The surface that this binder covers on its target, a bacterial ChrR-like cupin domain-containing protein, is made of several β-strands and neighbouring loops. It is rich in acidic side chains and includes a loop in which tyrosine, proline, glycine and leucine follow one another. The binder is a helical minibinder of 93 residues that lays its first two helices across this surface. Every structure and every effect on binding described here is a computed prediction, presumably a reasonable guess, and none has been measured.

Target sequence: MTEEMNLEGVISINWQDVEAEEAAPGITQRVLWQGDNDKRVVVFEFKPGSVYPGLDVHEPGPEQVFVISGVFNDGRNDYKAGNFIHHPVGTSHIPQSKTGCVLLVIFPEG

Starting binder sequence: NDEEDRQIVKMMKFYVARLKKLFRKLKKAKKGSKKAKRIARYMRYLMRKLARLMKRFARNLKASGKEKEEGKKHAGLMKAARKLLAYLKKYLQ

At the outset, binder helix 1 runs along the target loop from Y52 to L55 and on to target E22 and A24. Helix 2 presents basic side chains to target E21, D38, D56 and E59. Each candidate carries one or two swaps and is compared with the parent, meaning the best design so far. Swaps always refer to binder positions.

The first candidate carries M11A, in helix 1. In simulations of the complex, it binds far more favorably than the starting design and becomes the parent. The methionine lies across target Y52, P53, G54 and L55, whereas alanine reaches only G54 and L55. In exchange, binder K10 comes against target G54, and binder Y15 forms a hydrogen bond with target Y52. The smaller side chain probably lets the helix settle against the loop, so that its neighbours gain more than it gives up.

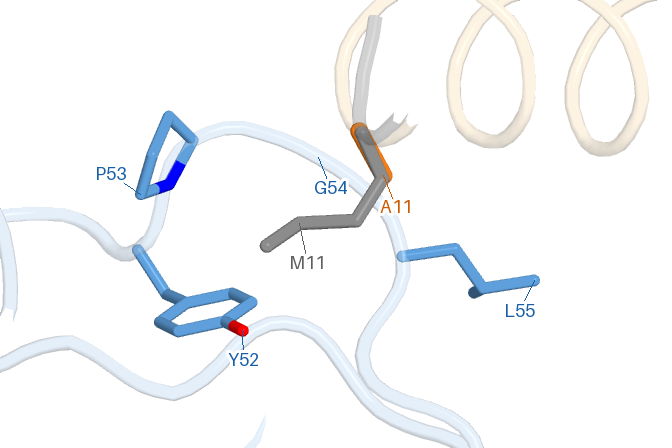
M11A beside target Y52, P53, G54 and L55, with the old side chain in gray, the new one in orange and target residues in blue. These views use one predicted model apiece and draw its polar contacts as dashes; the text follows the consensus of the predictions, so the two can differ.

With the new parent as the baseline, Y42S/K49M in helix 2 sharply lowers predicted affinity. In the parent, binder Y42 rests against target Q29, while binder K49 forms a salt bridge with target D56 and a hydrogen bond to the backbone of target V57. Methionine is nearly as long as lysine but can make neither bond. The candidate cannot be placed reliably on the target, and the cost cannot be divided between the swaps.

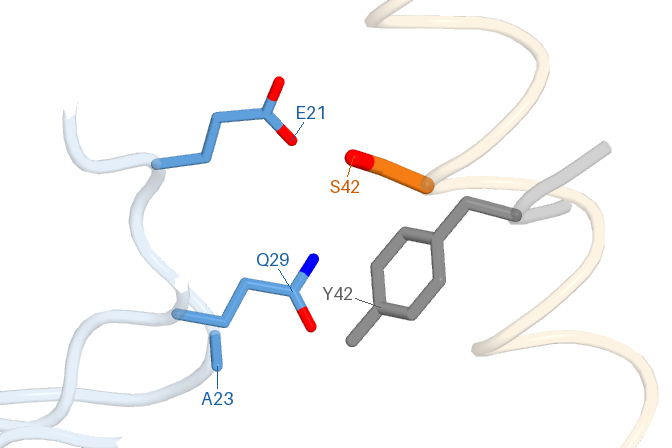
The Y42S swap, with target E21, A23 and Q29.

The R56Y variant shows greatly reduced binding in the model. Binder R56, in helix 2, only grazes target V57, E59, G90 and S92 in the parent, and tyrosine finds no lasting partner. Binder R52 gains a salt bridge with target E59, but binder Y45 loses its hydrogen bond to target R40. Arginine may matter here as a positive charge near an acidic loop, although its light contacts hardly explain so large a loss.

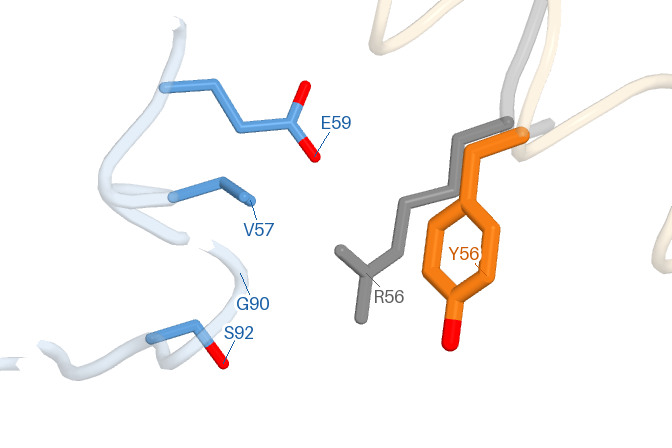
R56Y, with target V57, E59, G90 and S92.

In the simulated complex, the E4N variant binds about as favorably as the parent, which is retained. Near the start of helix 1, glutamate and asparagine alike just brush target L55, so the charge appears to matter little. Binder R56 gains contact with target V57 and a salt bridge with target E59, without evident net benefit.

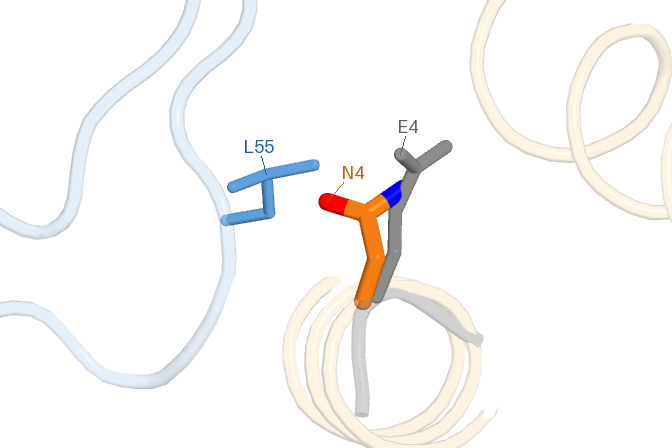
E4N beside target L55.

Relative to the parent, R56N lowers computed affinity by a wide margin. The candidate's position on the target is uncertain, so no contacts can be assigned to the asparagine. It is polar but short and neutral, and presumably cannot stand in for an arginine reaching toward target E59. The result also suggests that the bulk of a ring is not the whole trouble with R56Y.

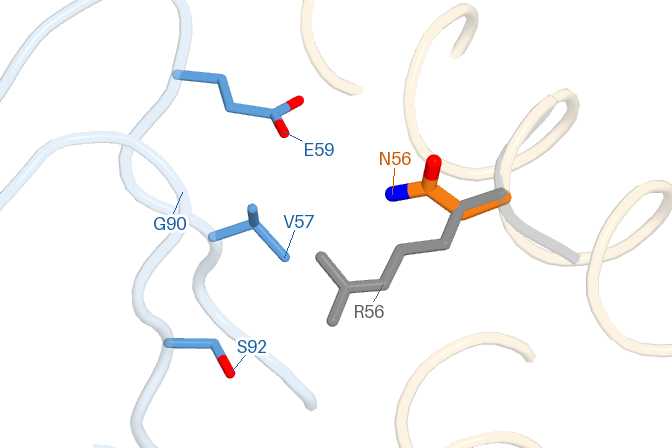
R56N laid onto the parent's pose, with target V57, E59, G90 and S92.

The R41K variant shows essentially unchanged predicted binding and is not carried forward. Either side chain at this helix 2 position leans on target Q34, and binder R56 again picks up a salt bridge with target E59. The contact with target Q34 does not seem to require arginine's guanidinium group.

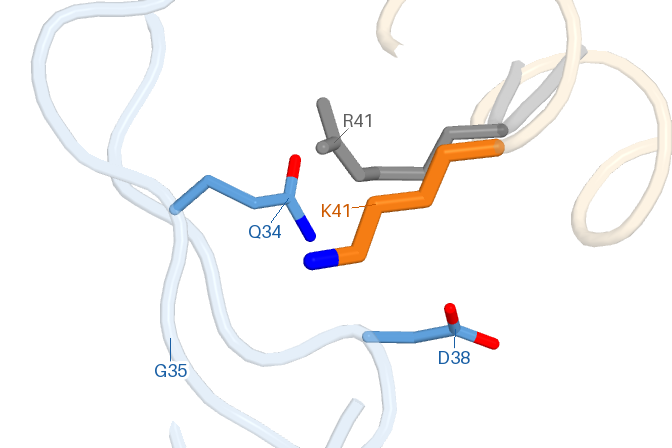
R41K, with target Q34, G35 and D38.

Modelled with the target, the K49H variant binds far less favorably than the parent, and no dependable binding geometry emerges. Histidine is shorter than lysine and mostly uncharged at neutral pH, so it is unlikely to preserve the links to target D56 and the V57 backbone. As a lone swap, it points to binder K49 as an anchor, whose loss could also be enough to account for Y42S/K49M.

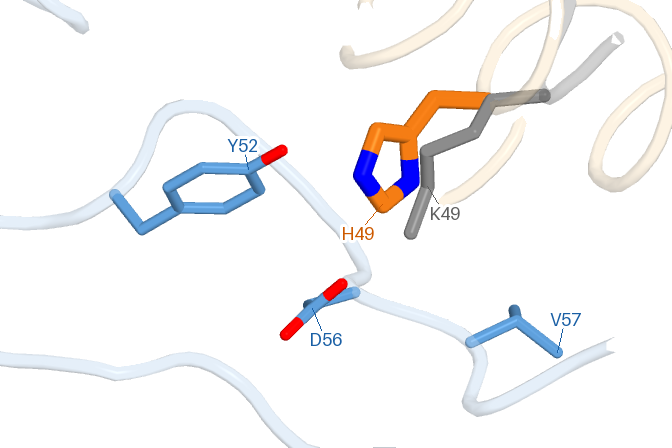
K49H, with target Y52, D56 and V57.

Against the same baseline, R38Y/R41H in helix 2 greatly lowers predicted affinity. Binder Y38 trades the arginine's salt bridge with target E21 for a hydrogen bond to target Q29 and contact with target V31. Binder H41 stays against target Q34 and adds a hydrogen bond to target D38, while the bond between binder Y45 and target R40 disappears. The new contacts may be poor compensation for removing two positive charges over an acidic surface, though neither swap is tested alone.

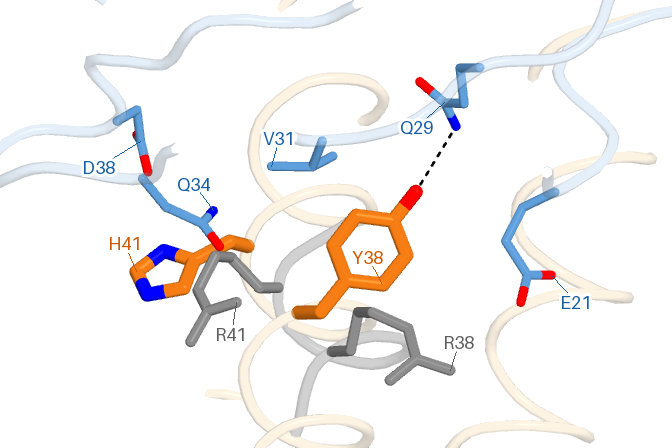
R38Y/R41H, with target E21, Q29, V31, Q34 and D38.

The A11G/K49L variant shows much weaker computed binding, and its placement on the target is unresolved. Glycine removes the methyl group that binder A11 sets against target G54 and L55, and it tends to destabilize helices. Leucine offers no charge to target D56. The outcome agrees with the other replacements of binder K49, so it says little about glycine itself.

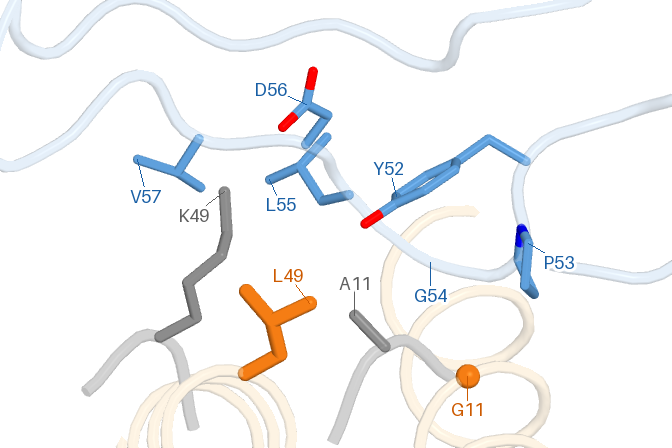
A11G/K49L, with target Y52, P53, G54, L55, D56 and V57.

In simulations, the H74N variant binds about as favorably as the parent, and the swap is set aside. The position lies in helix 3, where neither histidine nor asparagine keeps in touch with the target, which probably explains the indifference.

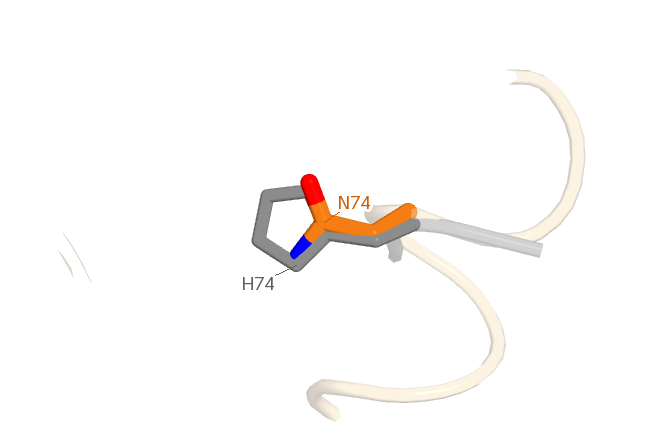
H74N, with no target residue close enough to be drawn.

Compared with the parent, A11Y/F14W in helix 1 lowers expected affinity steeply. Binder A11 sits against target G54 and L55 in the parent, and binder F14 lies on target A24 and P53. Enlarging both plausibly pushes the helix off the loop, reversing the benefit of M11A. This remains an inference, because the swaps come together and the modelled complex is too uncertain to inspect.

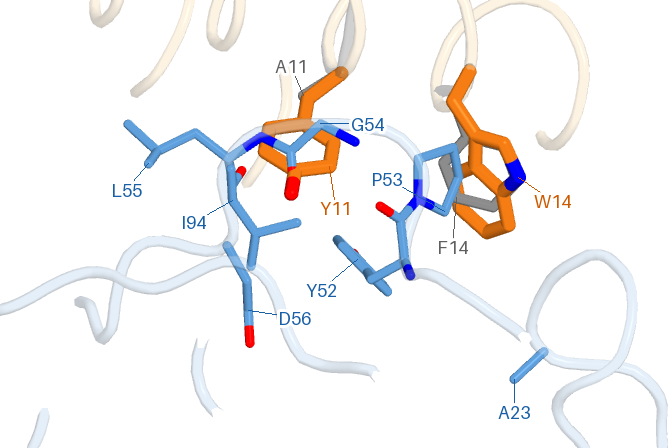
A11Y/F14W laid onto the parent's pose, with target A23, Y52, P53, G54, L55, D56 and I94.

The R18Y/R56Q variant shows strongly reduced binding in the prediction. In helix 1, tyrosine keeps the hydrogen bond that binder R18 makes to the backbone of target E22, and adds packing against target E22 and A23. Binder Q56 drops out of the interface. Elsewhere, binder Y15 settles on target Y52 and binder R52 pairs with target E59, but binder Y45 loses its bond to target R40. Given the earlier swaps at position 56, the glutamine is the likelier cause.

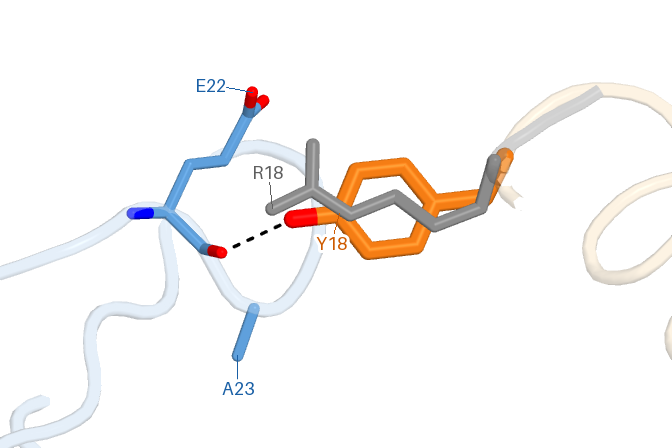
The R18Y swap, with target E22 and A23.

In the modelled complex, the L53S/R56K variant binds far less favorably than the parent. Serine gives up the light contact of binder L53, in helix 2, with target L55 and V57. Lysine skims those same residues but no longer reaches target E59, G90 or S92, and the bond from binder Y45 to target R40 is again lost. A positive charge alone may be insufficient at position 56, or the leucine may matter more than its contacts suggest.

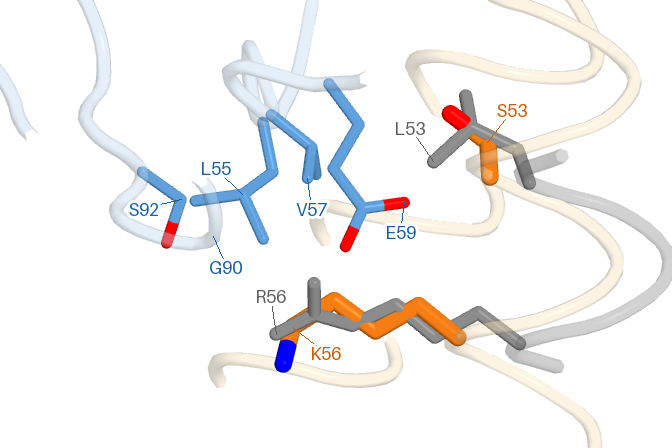
L53S/R56K, with target L55, V57, E59, G90 and S92.

With the parent as the baseline, Y45R in helix 2 raises predicted affinity, and this candidate becomes the parent, carrying M11A with it. The tyrosine lies against target D38 and R40 and hydrogen-bonds to the latter. Arginine gives up that bond but stays against target R40 and forms a salt bridge with target D38. The new ion pair apparently outweighs the cost of bringing two positive groups close together, an arrangement that flat guanidinium groups often tolerate.

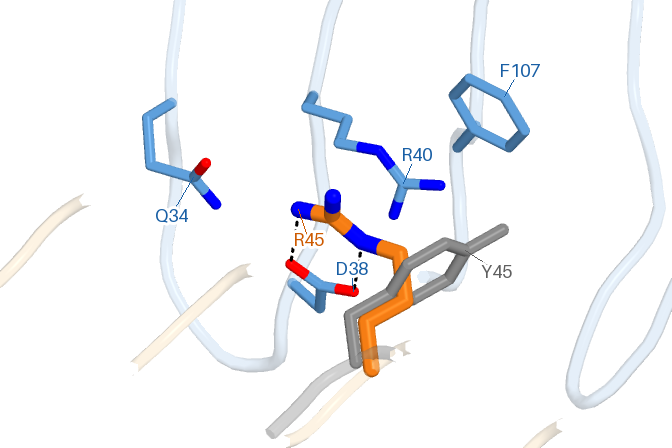
Y45R, with target Q34, D38, R40 and F107.

The F14L/R18S variant shows reduced computed binding relative to this new parent. Leucine keeps the phenylalanine's contacts with target A24 and P53 and also reaches target Y52, while binder Y42 gains contact with target Q29. Serine, however, only grazes target A23, where binder R18 lies along target E22 with both a salt bridge and a hydrogen bond to its backbone. Losing that hold is the more visible cost, although the leucine may contribute.

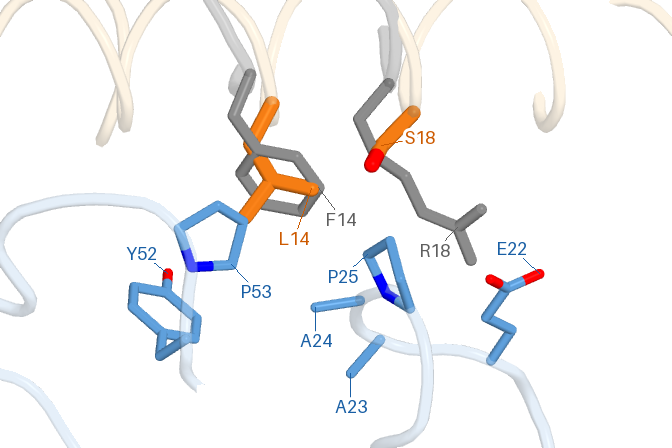
F14L/R18S, with target E22, A23, A24, P25, Y52 and P53.

Simulated with the target, the A75K variant binds about as favorably as the parent, which stays in place. Neither residue at this helix 3 position engages the target. Extra positive charge seems to bring nothing when it has no acidic partner within reach.

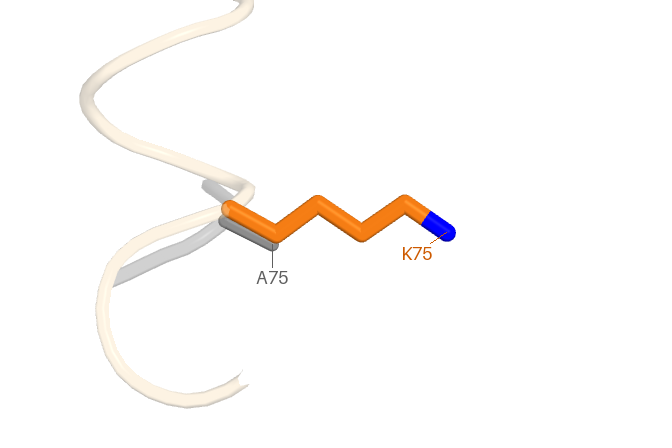
A75K, with no target residue near enough to be shown.

Set against the parent, R45K greatly lowers modelled affinity. Lysine remains against target R40, close to its positive charge, but the salt bridge with target D38 is gone. It thus appears to pay for the repulsion without the compensating attraction. The same exchange is neutral at binder position 41, so whether a swap is conservative depends on its surroundings.

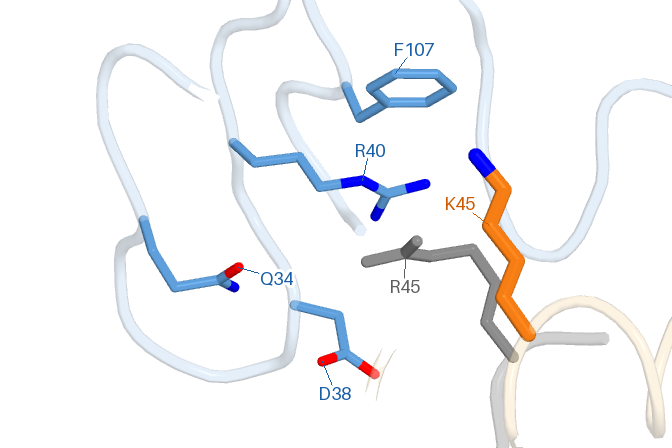
R45K, with target Q34, D38, R40 and F107.

The R18F/Y42E variant shows improved predicted binding and becomes the parent. Phenylalanine abandons the arginine's polar bonds to target E22 and lays its ring against target E22 and A23. Glutamate replaces the tyrosine's glancing contacts with target E22, A23 and Q29 by a hydrogen bond to Q29, and binder F14 extends its contact to target P25. Covering the strand may serve as well as pairing with its charge, but the gain belongs to the two swaps together.

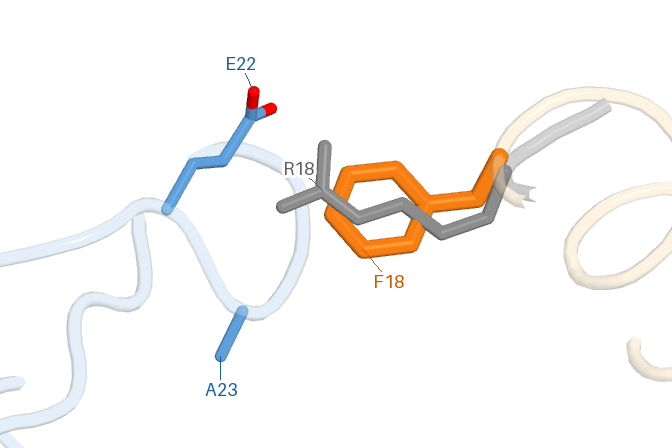
The R18F swap, with target E22 and A23.

In simulations of the complex, the E4I/A11Y variant binds far less favorably than that parent. Isoleucine loses the faint contact of binder E4 with target L55. Tyrosine touches target P53 as well as G54, but binder Q7 loses its backbone-to-backbone hydrogen bond with target L55 and its packing against target L55 and I94. A new salt bridge from binder R52 to target E59 does not make up the difference. Bulk at position 11 probably levers this end of the helix away, although a contribution from E4I cannot be excluded.

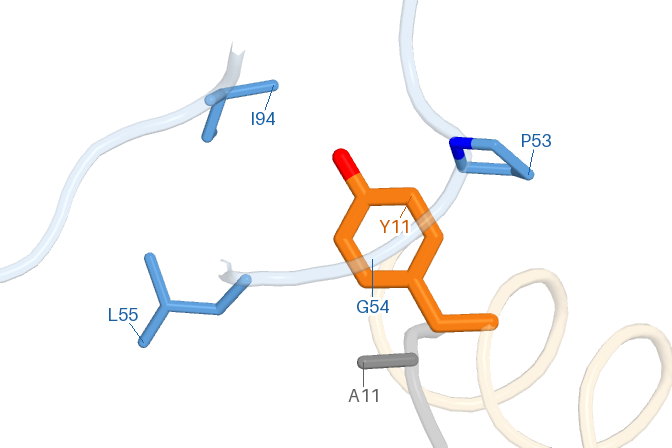
The A11Y swap, with target P53, G54, L55 and I94.

The best design of the series carries M11A/R18F/Y42E/Y45R. It is predicted to bind far more favorably than the starting design, and its interface is modelled with confidence.

Final binder sequence: NDEEDRQIVKAMKFYVAFLKKLFRKLKKAKKGSKKAKRIAREMRRLMRKLARLMKRFARNLKASGKEKEEGKKHAGLMKAARKLLAYLKKYLQ

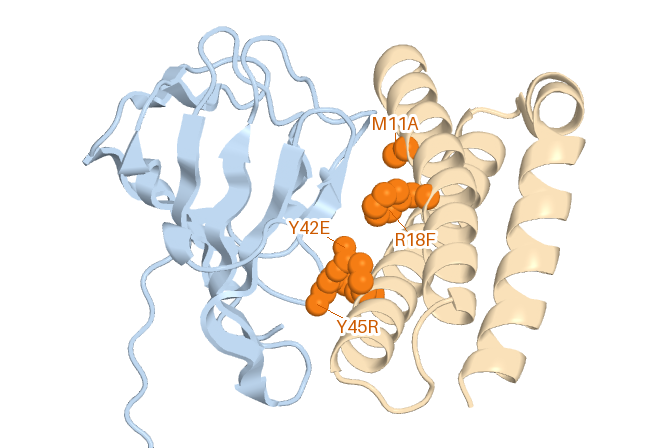
The whole final complex, with the target in pale blue, the binder in pale orange and the side chains that differ from the start as orange spheres.

On helix 1, the predictions favor a close fit to the target loop from Y52 to L55. Alanine at binder position 11 appears to leave room for binder Q7, K10 and Y15 to engage that loop, and designs with methionine or tyrosine there fare much worse. Further along, the best design sets phenylalanines at positions 14 and 18 over the target stretch from E22 to P25. Binder F18 is supported only in combination with binder E42, which hydrogen-bonds to target Q29.

On helix 2, the predictions favor particular basic side chains facing particular acids: lysine at 49 for target D56 and the V57 backbone, and arginine at 45 for target D38, which also pairs with binder R48. Arginine at 56 is worth keeping despite its faint contacts, since every candidate that replaces it falls far behind. Binder positions 4, 41, 74 and 75 tolerate the single swaps tried there. The changes to avoid, by these predictions, are bulk at position 11, an uncharged residue at 49, lysine at 45 and the loss of arginine at 56.